A binder for this site on a bacterial plasmid stabilization protein faces a mixed chemical problem. It must cover nonpolar side chains on helices, accommodate the charged residues among them, and meet a strand whose backbone offers hydrogen bonds. The binder here is a nanobody.

Target sequence: MAKVVWTGPALKDLEVIVRYIAMDSPRYAERFSKRLVQAPRVLKEYPSLGRVVPEYEMPNLRELIHGAYRIIYEIRQDTCYIEAIIHASRDLMMHYKPGQWDVTE

Starting nanobody: QVQLQESGGGLVQAGGSLRLSCTTSGFLIGLSVLSWFRQAPGEEREFVGAINGIEETIDYADSVKGRFTISRDNAKNTFYLQMNSLKTEDTAVYYCAKARDAIGIRNPSSQAYWGQGTQVTVSS

The two are predicted to dock like this:
């Protein structure tokens, strides 16, 4: 099975999104956040399940769609790194730049 | 601004118990990876245990497994280290920390924020 690991930028994205939703509906924010953090678990068995991110055409840079959100991940060896979460209406290339290898930032 | 503050340290006899608290602010404790580390004089910070709010898992160093328990109270923005069956080798300054990411959480260099530390002294 592959590992699924959350990077710092993705954790920050998650927190921002959850706080934003909670301003309008705390109950929905809680339920939605659980689904968001659970969605990448399928990648343990199926790391290539997500489609290639169309903005960059990099074979190992992929995404899962969950509701209106894109979960951006990169496959490196036997590990899927969750690198960003962004609302589908937003410009991914303004928010996230691939090619960063330091996931400890 | 992210803040962590430890409390609950002190002097305790071997075989005794002590509960440390880490009060937090500036982040969502339930969606974070939070750890306890300890440092004896002249040594590097040593991993004690972590709670991963993303995976809903708890991990412990082998040296404390079965004796220490990590828990959290999201409503109070606090997480805890319950230390039972304390030994003199548990004497150290204990730190709580917030990980930068969920990678290499046992490594002190992977932590983005630290508390100030609380002294635990176990006498024989």

Every structure and every change in binding below comes from computation, not measurement. Residues are numbered sequentially along each chain, not by an antibody scheme.

At the start, the binder's CDR1 sets Leu28 against target Glu15, Val18 and Arg19, and Leu31 against target Leu14, Val18 and Ser33. In CDR2, Ile54 covers target Trp6, Leu11 and Val37, while Glu55 forms a salt bridge with target Lys44. CDR3 meets the strand around target Trp6. Each round mutates the best design so far, called the baseline.

## Round 1: Positions 27 and 102

F27R/A102S probably impairs binding. In the baseline, binder Phe27 only grazes target Glu15 and Arg19, while binder Ala102 pairs its backbone with that of target Trp6. The mutations add a charge to CDR1 and a hydroxyl to CDR3, but the variant cannot be placed reliably on the target, and neither change can be singled out.

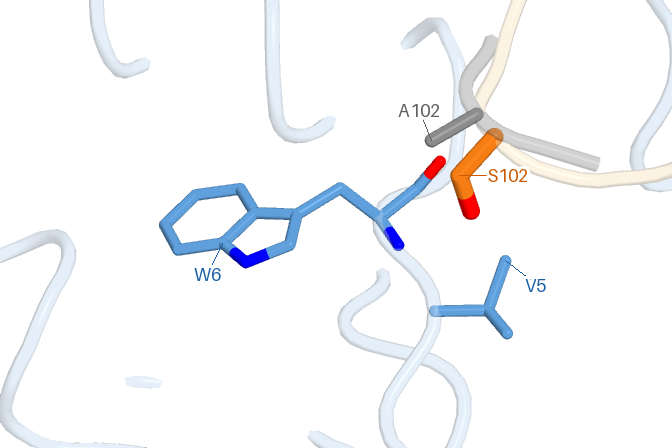
A102S, laid onto the baseline pose near target Val5 and Trp6, with the old side chain gray, the new one orange and target residues blue. These views use one predicted model apiece and draw its polar contacts as dashes; the text counts only contacts that most of the models share.

## Round 2: Positions 56, 100 and 103

Put simply, E56D/R100K/I103E is predicted to make the binder stick less tightly. Binder Glu56 has no lasting contact, Arg100 brushes target Gly8 and Leu11, and Ile103 rests against target Val5, Tyr81 and Val103. Putting a charge on that largely nonpolar patch is the boldest change, although no dependable pose shows whether it is responsible.

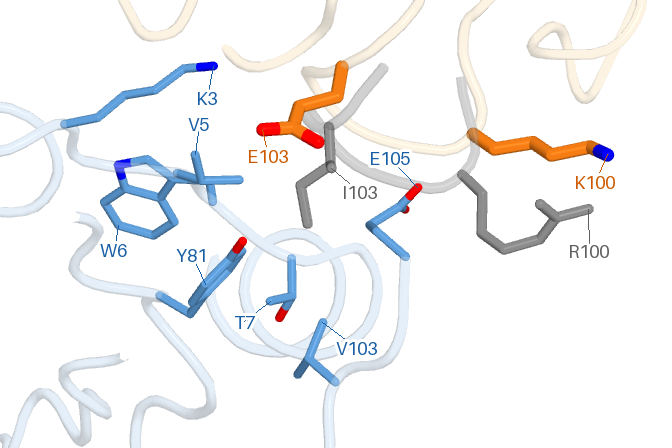
I103E and R100K, with target residues including Val5, Trp6, Tyr81 and Glu105.

## Round 3: Positions 26 and 28

Introducing G26W/L28Q lowers the binder's predicted affinity. Binder Gly26 lies at the fringe of target Glu15 and Arg19, while Leu28 sits on that helix and makes a backbone hydrogen bond to Glu15. Tryptophan may crowd the loop, and polar glutamine may cover target Val18 poorly, but the variant's placement is too uncertain to tell.

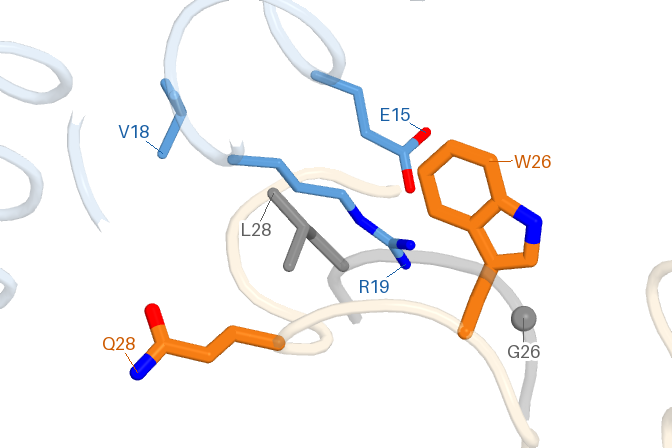
L28Q and G26W, laid onto the baseline pose beside target Glu15, Val18 and Arg19.

## Round 4: Positions 31 and 103

Compared with the baseline, the binder carrying L31S/I103F shows a loss of computed affinity. Serine removes most of the hydrocarbon that binder Leu31 lays on target Leu14 and Val18. Phenylalanine brings a larger, rigid ring to the patch around target Val5 and Tyr81. Either could spoil the fit, and no trustworthy pose separates them.

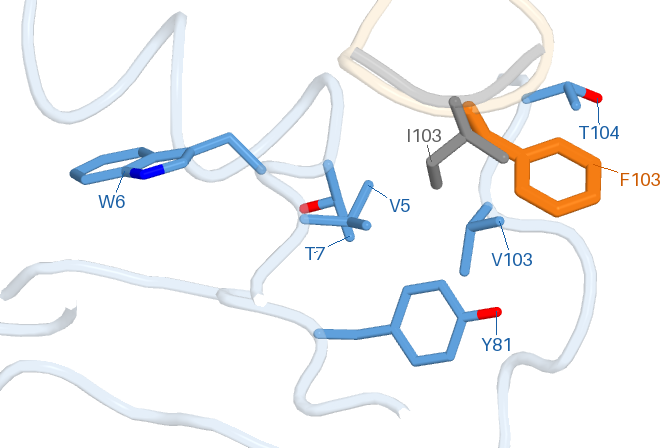
I103F, superimposed on the baseline pose near target Val5, Tyr81 and Val103.

## Round 5: Position 103

Given I103E alone, predicted binding drops. The new contacts are unresolved, but this round isolates one mutation from round 2. In this version of CDR3, a carboxylate apparently cannot make up for isoleucine's contact with target Val5, Tyr81 and Val103, perhaps because stripping water from a charge is costly.

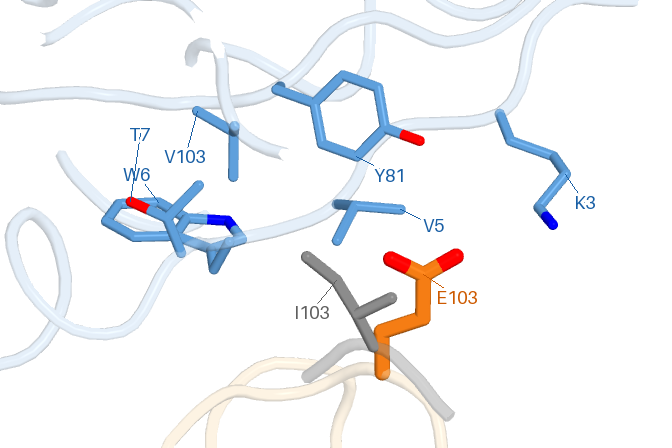
I103E, with target residues including Val5, Tyr81 and Val103.

## Round 6: Positions 54 and 110

With I54W/S110Y, interaction with the target is expected to be disfavoured. Binder Ile54 fits against target Trp6, Leu11 and Val37, whereas binder Ser110 hardly reaches target Thr104. Both replacements add bulk. Tryptophan may be too large for the space isoleucine fills, though the variant has no clear pose and the tyrosine could also contribute.

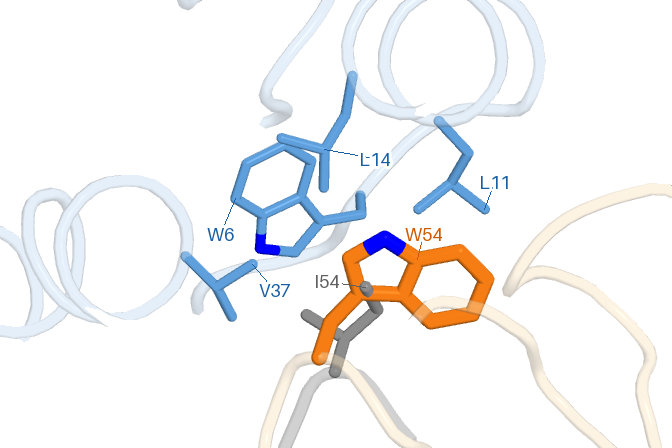
I54W among target Trp6, Leu11, Leu14 and Val37.

## Round 7: Position 28

L28R probably weakens binding. Arginine could in principle pair with target Glu15, but the leucine it replaces also touches the target's nonpolar Val18 and positive Arg19. The variant's position is uncertain, so poorer packing and charge repulsion remain inferences.

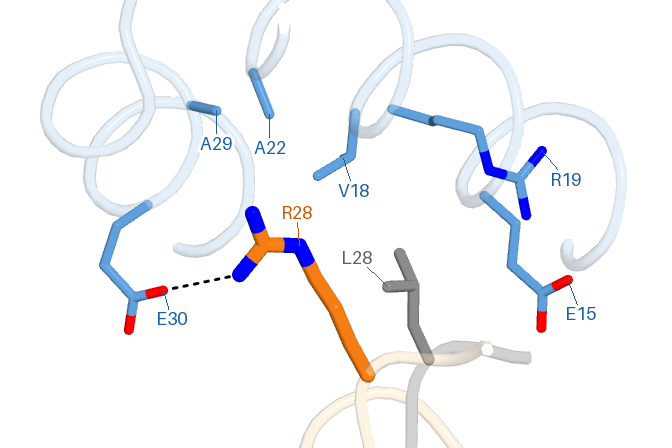
L28R, with target residues including Glu15, Val18 and Arg19.

## Round 8: Position 100

In short, R100L is predicted to loosen the binder's hold. Binder Arg100 only skims target Gly8 and Leu11, and the leucine variant yields no reliable pose, so the contacts do not explain the loss. The starting design remains the baseline.

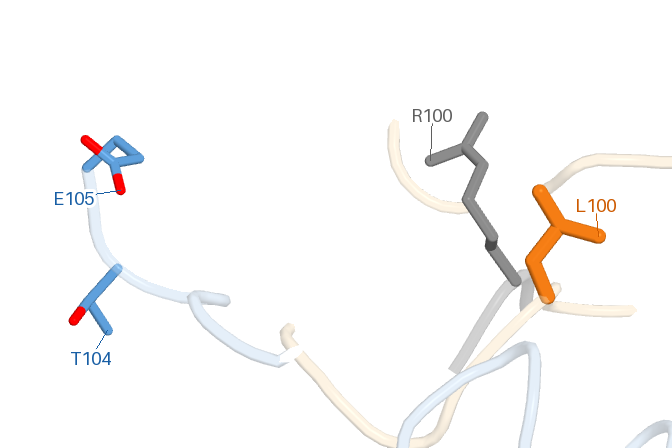
R100L with target Thr104 and Glu105.

## Round 9: Positions 32 and 100

Introducing S32Y/R100K raises the binder's predicted affinity. In CDR1, Ser32 has no stable contact, but Tyr32 reaches target Leu11 and Glu15 and hydrogen-bonds to the latter. A ring tipped with a hydroxyl suits this boundary between nonpolar and acidic surface. Binder Lys100 only brushes target Gly8, and binder Leu31 trades target Val18 for Glu15. Tyrosine makes the more visible change, but this round cannot divide the credit. Both mutations enter the baseline.

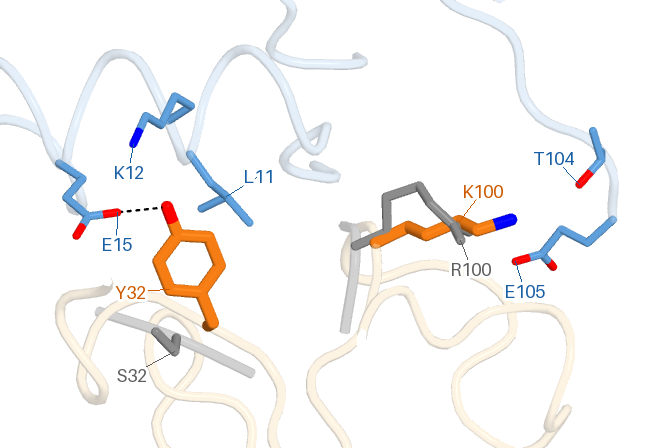
S32Y and R100K, with target Leu11, Lys12, Glu15, Thr104 and Glu105.

## Round 10: Position 102

Relative to the baseline, the binder carrying A102T shows a large gain in computed affinity. Binder Ala102 by now makes only glancing contact with target Trp6. Thr102 restores the backbone pairing and adds a hydrogen bond to the Trp6 backbone. Threonine's branched side chain favours an extended chain and holds a hydroxyl close in, which plausibly suits a strand edge. A102T is carried forward.

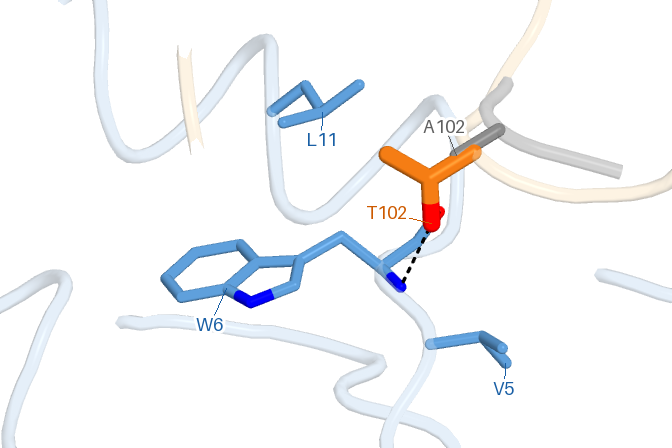
A102T beside target Val5, Trp6 and Leu11.

## Round 11: Position 102

Given T102H, predicted binding falls sharply. Binder His102 keeps the backbone pairing with target Trp6 and leans on Trp6 and Leu11, but threonine's extra hydrogen bond disappears. Binder Ile54 also loses contact with target Leu11. The ring's new packing apparently does not repay what it displaces.

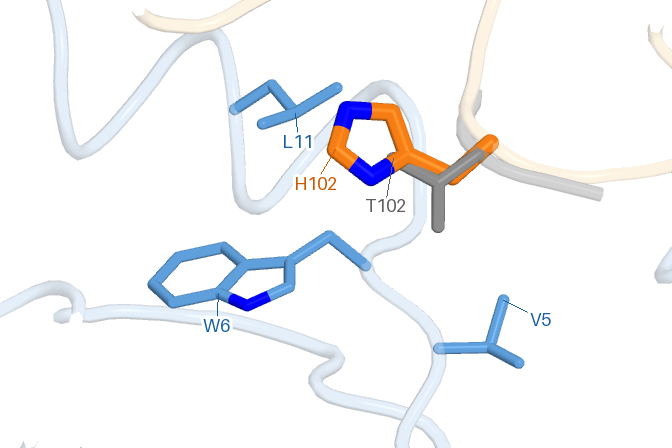
T102H beside target Val5, Trp6 and Leu11.

## Round 12: Position 32

With Y32F, the modelled interaction is disfavoured. Binder Phe32 still lies against target Leu11 and Glu15, but cannot hydrogen-bond to Glu15. Because only the hydroxyl is removed, this is a clean comparison, and it suggests that the bond adds something beyond the ring's packing.

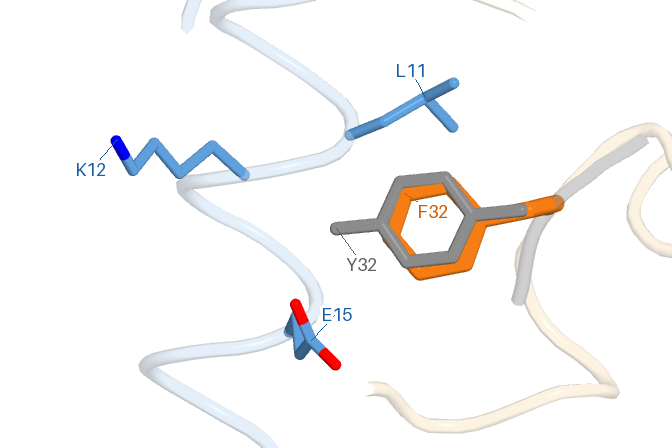
Y32F with target Leu11, Lys12 and Glu15.

## Round 13: Positions 32 and 55

Y32V/E55Q probably impairs binding severely. Valine lacks the reach and hydroxyl that binder Tyr32 brings to target Leu11 and Glu15. Neutral glutamine cannot reproduce binder Glu55's salt bridge to target Lys44. No credible pose emerges, and each mutation's share of the loss is unknown.

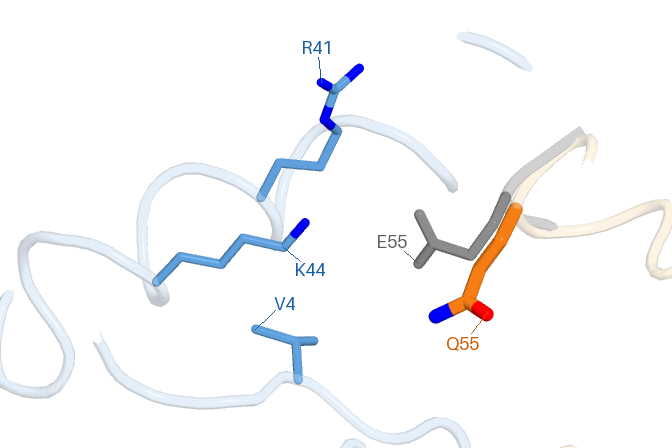
E55Q with target Val4, Arg41 and Lys44.

## Round 14: Position 102

Put simply, T102W is predicted to make the binder stick far less tightly. Tryptophan replaces the compact residue bonded to the backbone of target Trp6, and the variant cannot be positioned with confidence. Together with histidine's result, this suggests that large rings are poor substitutes for threonine here.

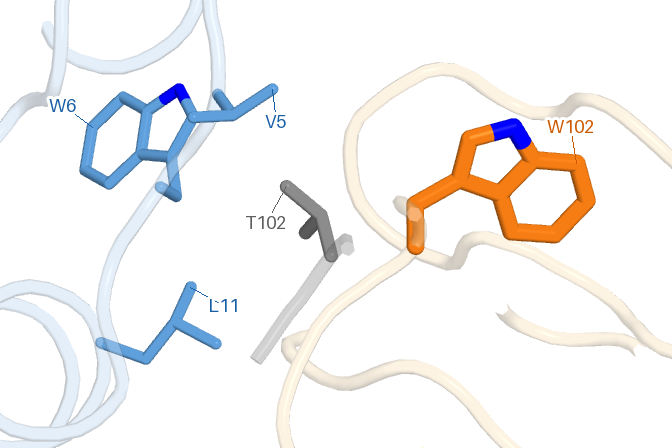
T102W, laid onto the baseline pose near target Val5, Trp6 and Leu11.

## Round 15: Positions 32, 100 and 102

Introducing Y32A/K100R/T102A greatly lowers predicted affinity. This nearly recreates the starting sequence, removing the binder side chains that bond to target Glu15 and the Trp6 backbone. The new contacts are undetermined, but the loss agrees with rounds 9 and 10.

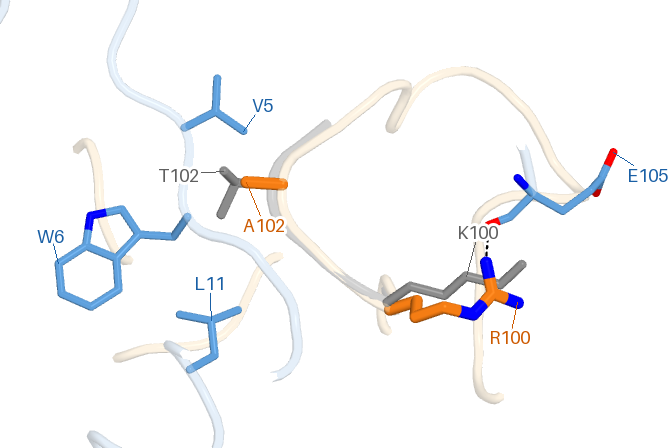
T102A and K100R, with target Val5, Trp6, Leu11 and Glu105.

## Round 16: Position 28

Compared with the baseline, the binder carrying L28I gains computed affinity. Binder Ile28 touches target Glu15, Val18 and Arg19 just as leucine does, and keeps the backbone hydrogen bond to Glu15. The contacts therefore do not explain the gain, though branching nearer the backbone might improve the fit. L28I joins the baseline.

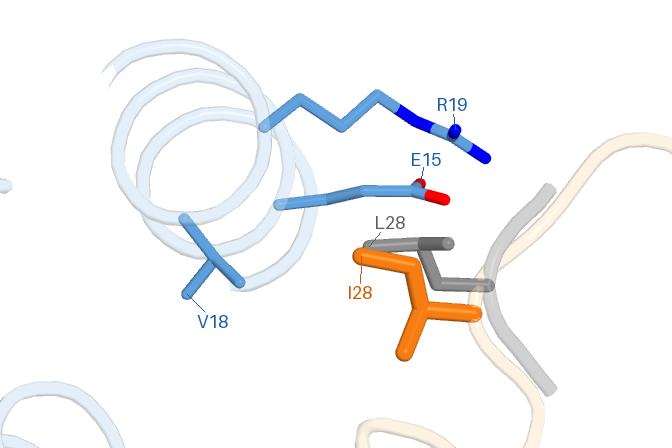
L28I against target Glu15, Val18 and Arg19.

## Round 17: Positions 26, 101 and 103

Given G26V/D101N/I103T, predicted binding drops steeply. Binder Asn101 retains aspartate's contact with target Thr7. However, where binder Ile103 covers target Val5, Tyr81, Trp101 and Val103, the smaller threonine reaches only Val5.

CDR1 also rearranges. Val26 makes no lasting contact, Phe27 settles onto target Val18, Arg19 and Ala22, and Ile28 loses target Glu15 and Arg19, including its hydrogen bond. Disruption of either loop could account for the result.

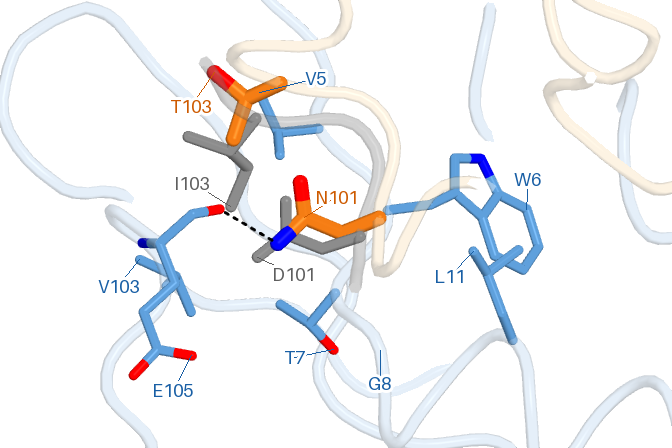
D101N and I103T, with target residues including Val5, Thr7 and Val103.

## Round 18: Positions 56, 101 and 103

With E56D/D101G/I103E, interaction with the target is expected to be favoured. Binder Glu103 gives up target Trp101 and Val103, but stays against Val5 and Tyr81 and hydrogen-bonds to Tyr81. Binder Gly101 only skirts target Thr7 and its surroundings. In CDR2, Asp56 grazes target Arg41 as Glu56 does, while Glu55 gains a salt bridge to that arginine.

I103E fares worse in rounds 2 and 5, so context seems to matter. Removing binder Asp101 may ease repulsion or free the loop, or the mutations adopted since may help position the glutamate. No variant separates these possibilities, and all three mutations are kept.

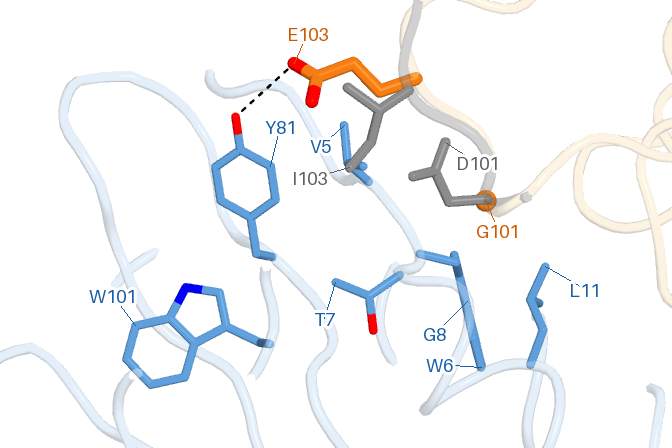
I103E and D101G, with target residues including Val5, Thr7, Tyr81 and Trp101.

## Round 19: Positions 31 and 103

L31A/E103L probably weakens binding a great deal. Alanine removes most of the side chain that binder Leu31 sets against target Leu14, Glu15 and Val18, while leucine cannot make binder Glu103's hydrogen bond to target Tyr81. The pose is unresolved and either loss may matter, so the baseline's advantage cannot be assigned to one position.

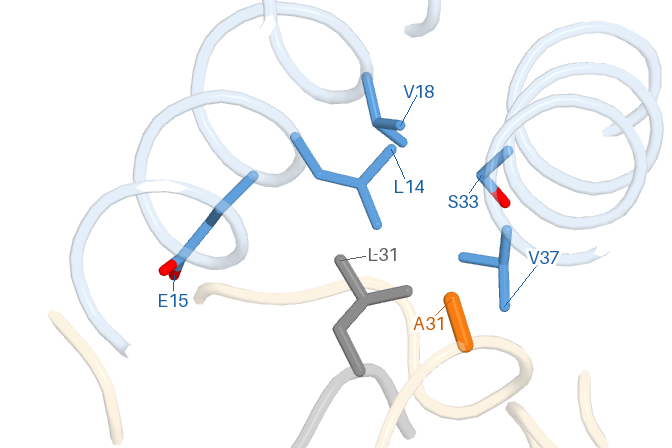
L31A with target Leu14, Glu15, Val18, Ser33 and Val37.

## The resulting design

The best design is the round 18 baseline, L28I/S32Y/E56D/R100K/D101G/A102T/I103E. It is predicted to bind far better than the start, with a confidently modelled interface.

Final nanobody: QVQLQESGGGLVQAGGSLRLSCTTSGFIIGLYVLSWFRQAPGEEREFVGAINGIEDTIDYADSVKGRFTISRDNAKNTFYLQMNSLKTEDTAVYYCAKAKGTEGIRNPSSQAYWGQGTQVTVSS

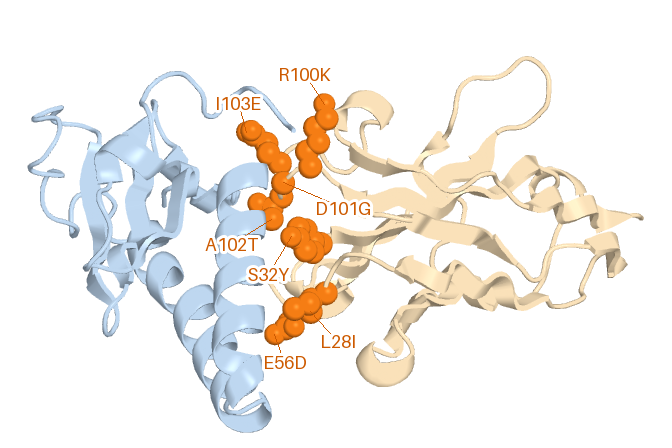
The whole final complex, with the target pale blue, the binder pale orange and side chains that differ from the start as orange spheres.

## What this target wants

Along the target helix from Leu11 to Arg19, the predictions favour aliphatic side chains at binder positions 28 and 31, with isoleucine preferred at 28. At binder position 32 they favour tyrosine, which both covers target Leu11 and bonds to Glu15. In CDR2, the modelled interface retains Ile54 on the nonpolar patch around target Trp6 and acidic Glu55 against target Arg41 and Lys44, although neither is tested alone.

At the strand, the clearest predicted preference is for binder Thr102, compact and hydrogen-bonded to the backbone of target Trp6. Nearby, binder Lys100 pairs its backbone with target Gly8. Binder position 103 does best when it reaches both target Val5 and Tyr81, with glutamate favoured only alongside other mutations.

The predictions argue against large rings at binder position 102, arginine at 28, leucine at 100 and loss of the hydroxyl at 32. More tentatively, since these changes come in combinations, they discourage shrinking Leu31, enlarging Ile54 or neutralizing Glu55.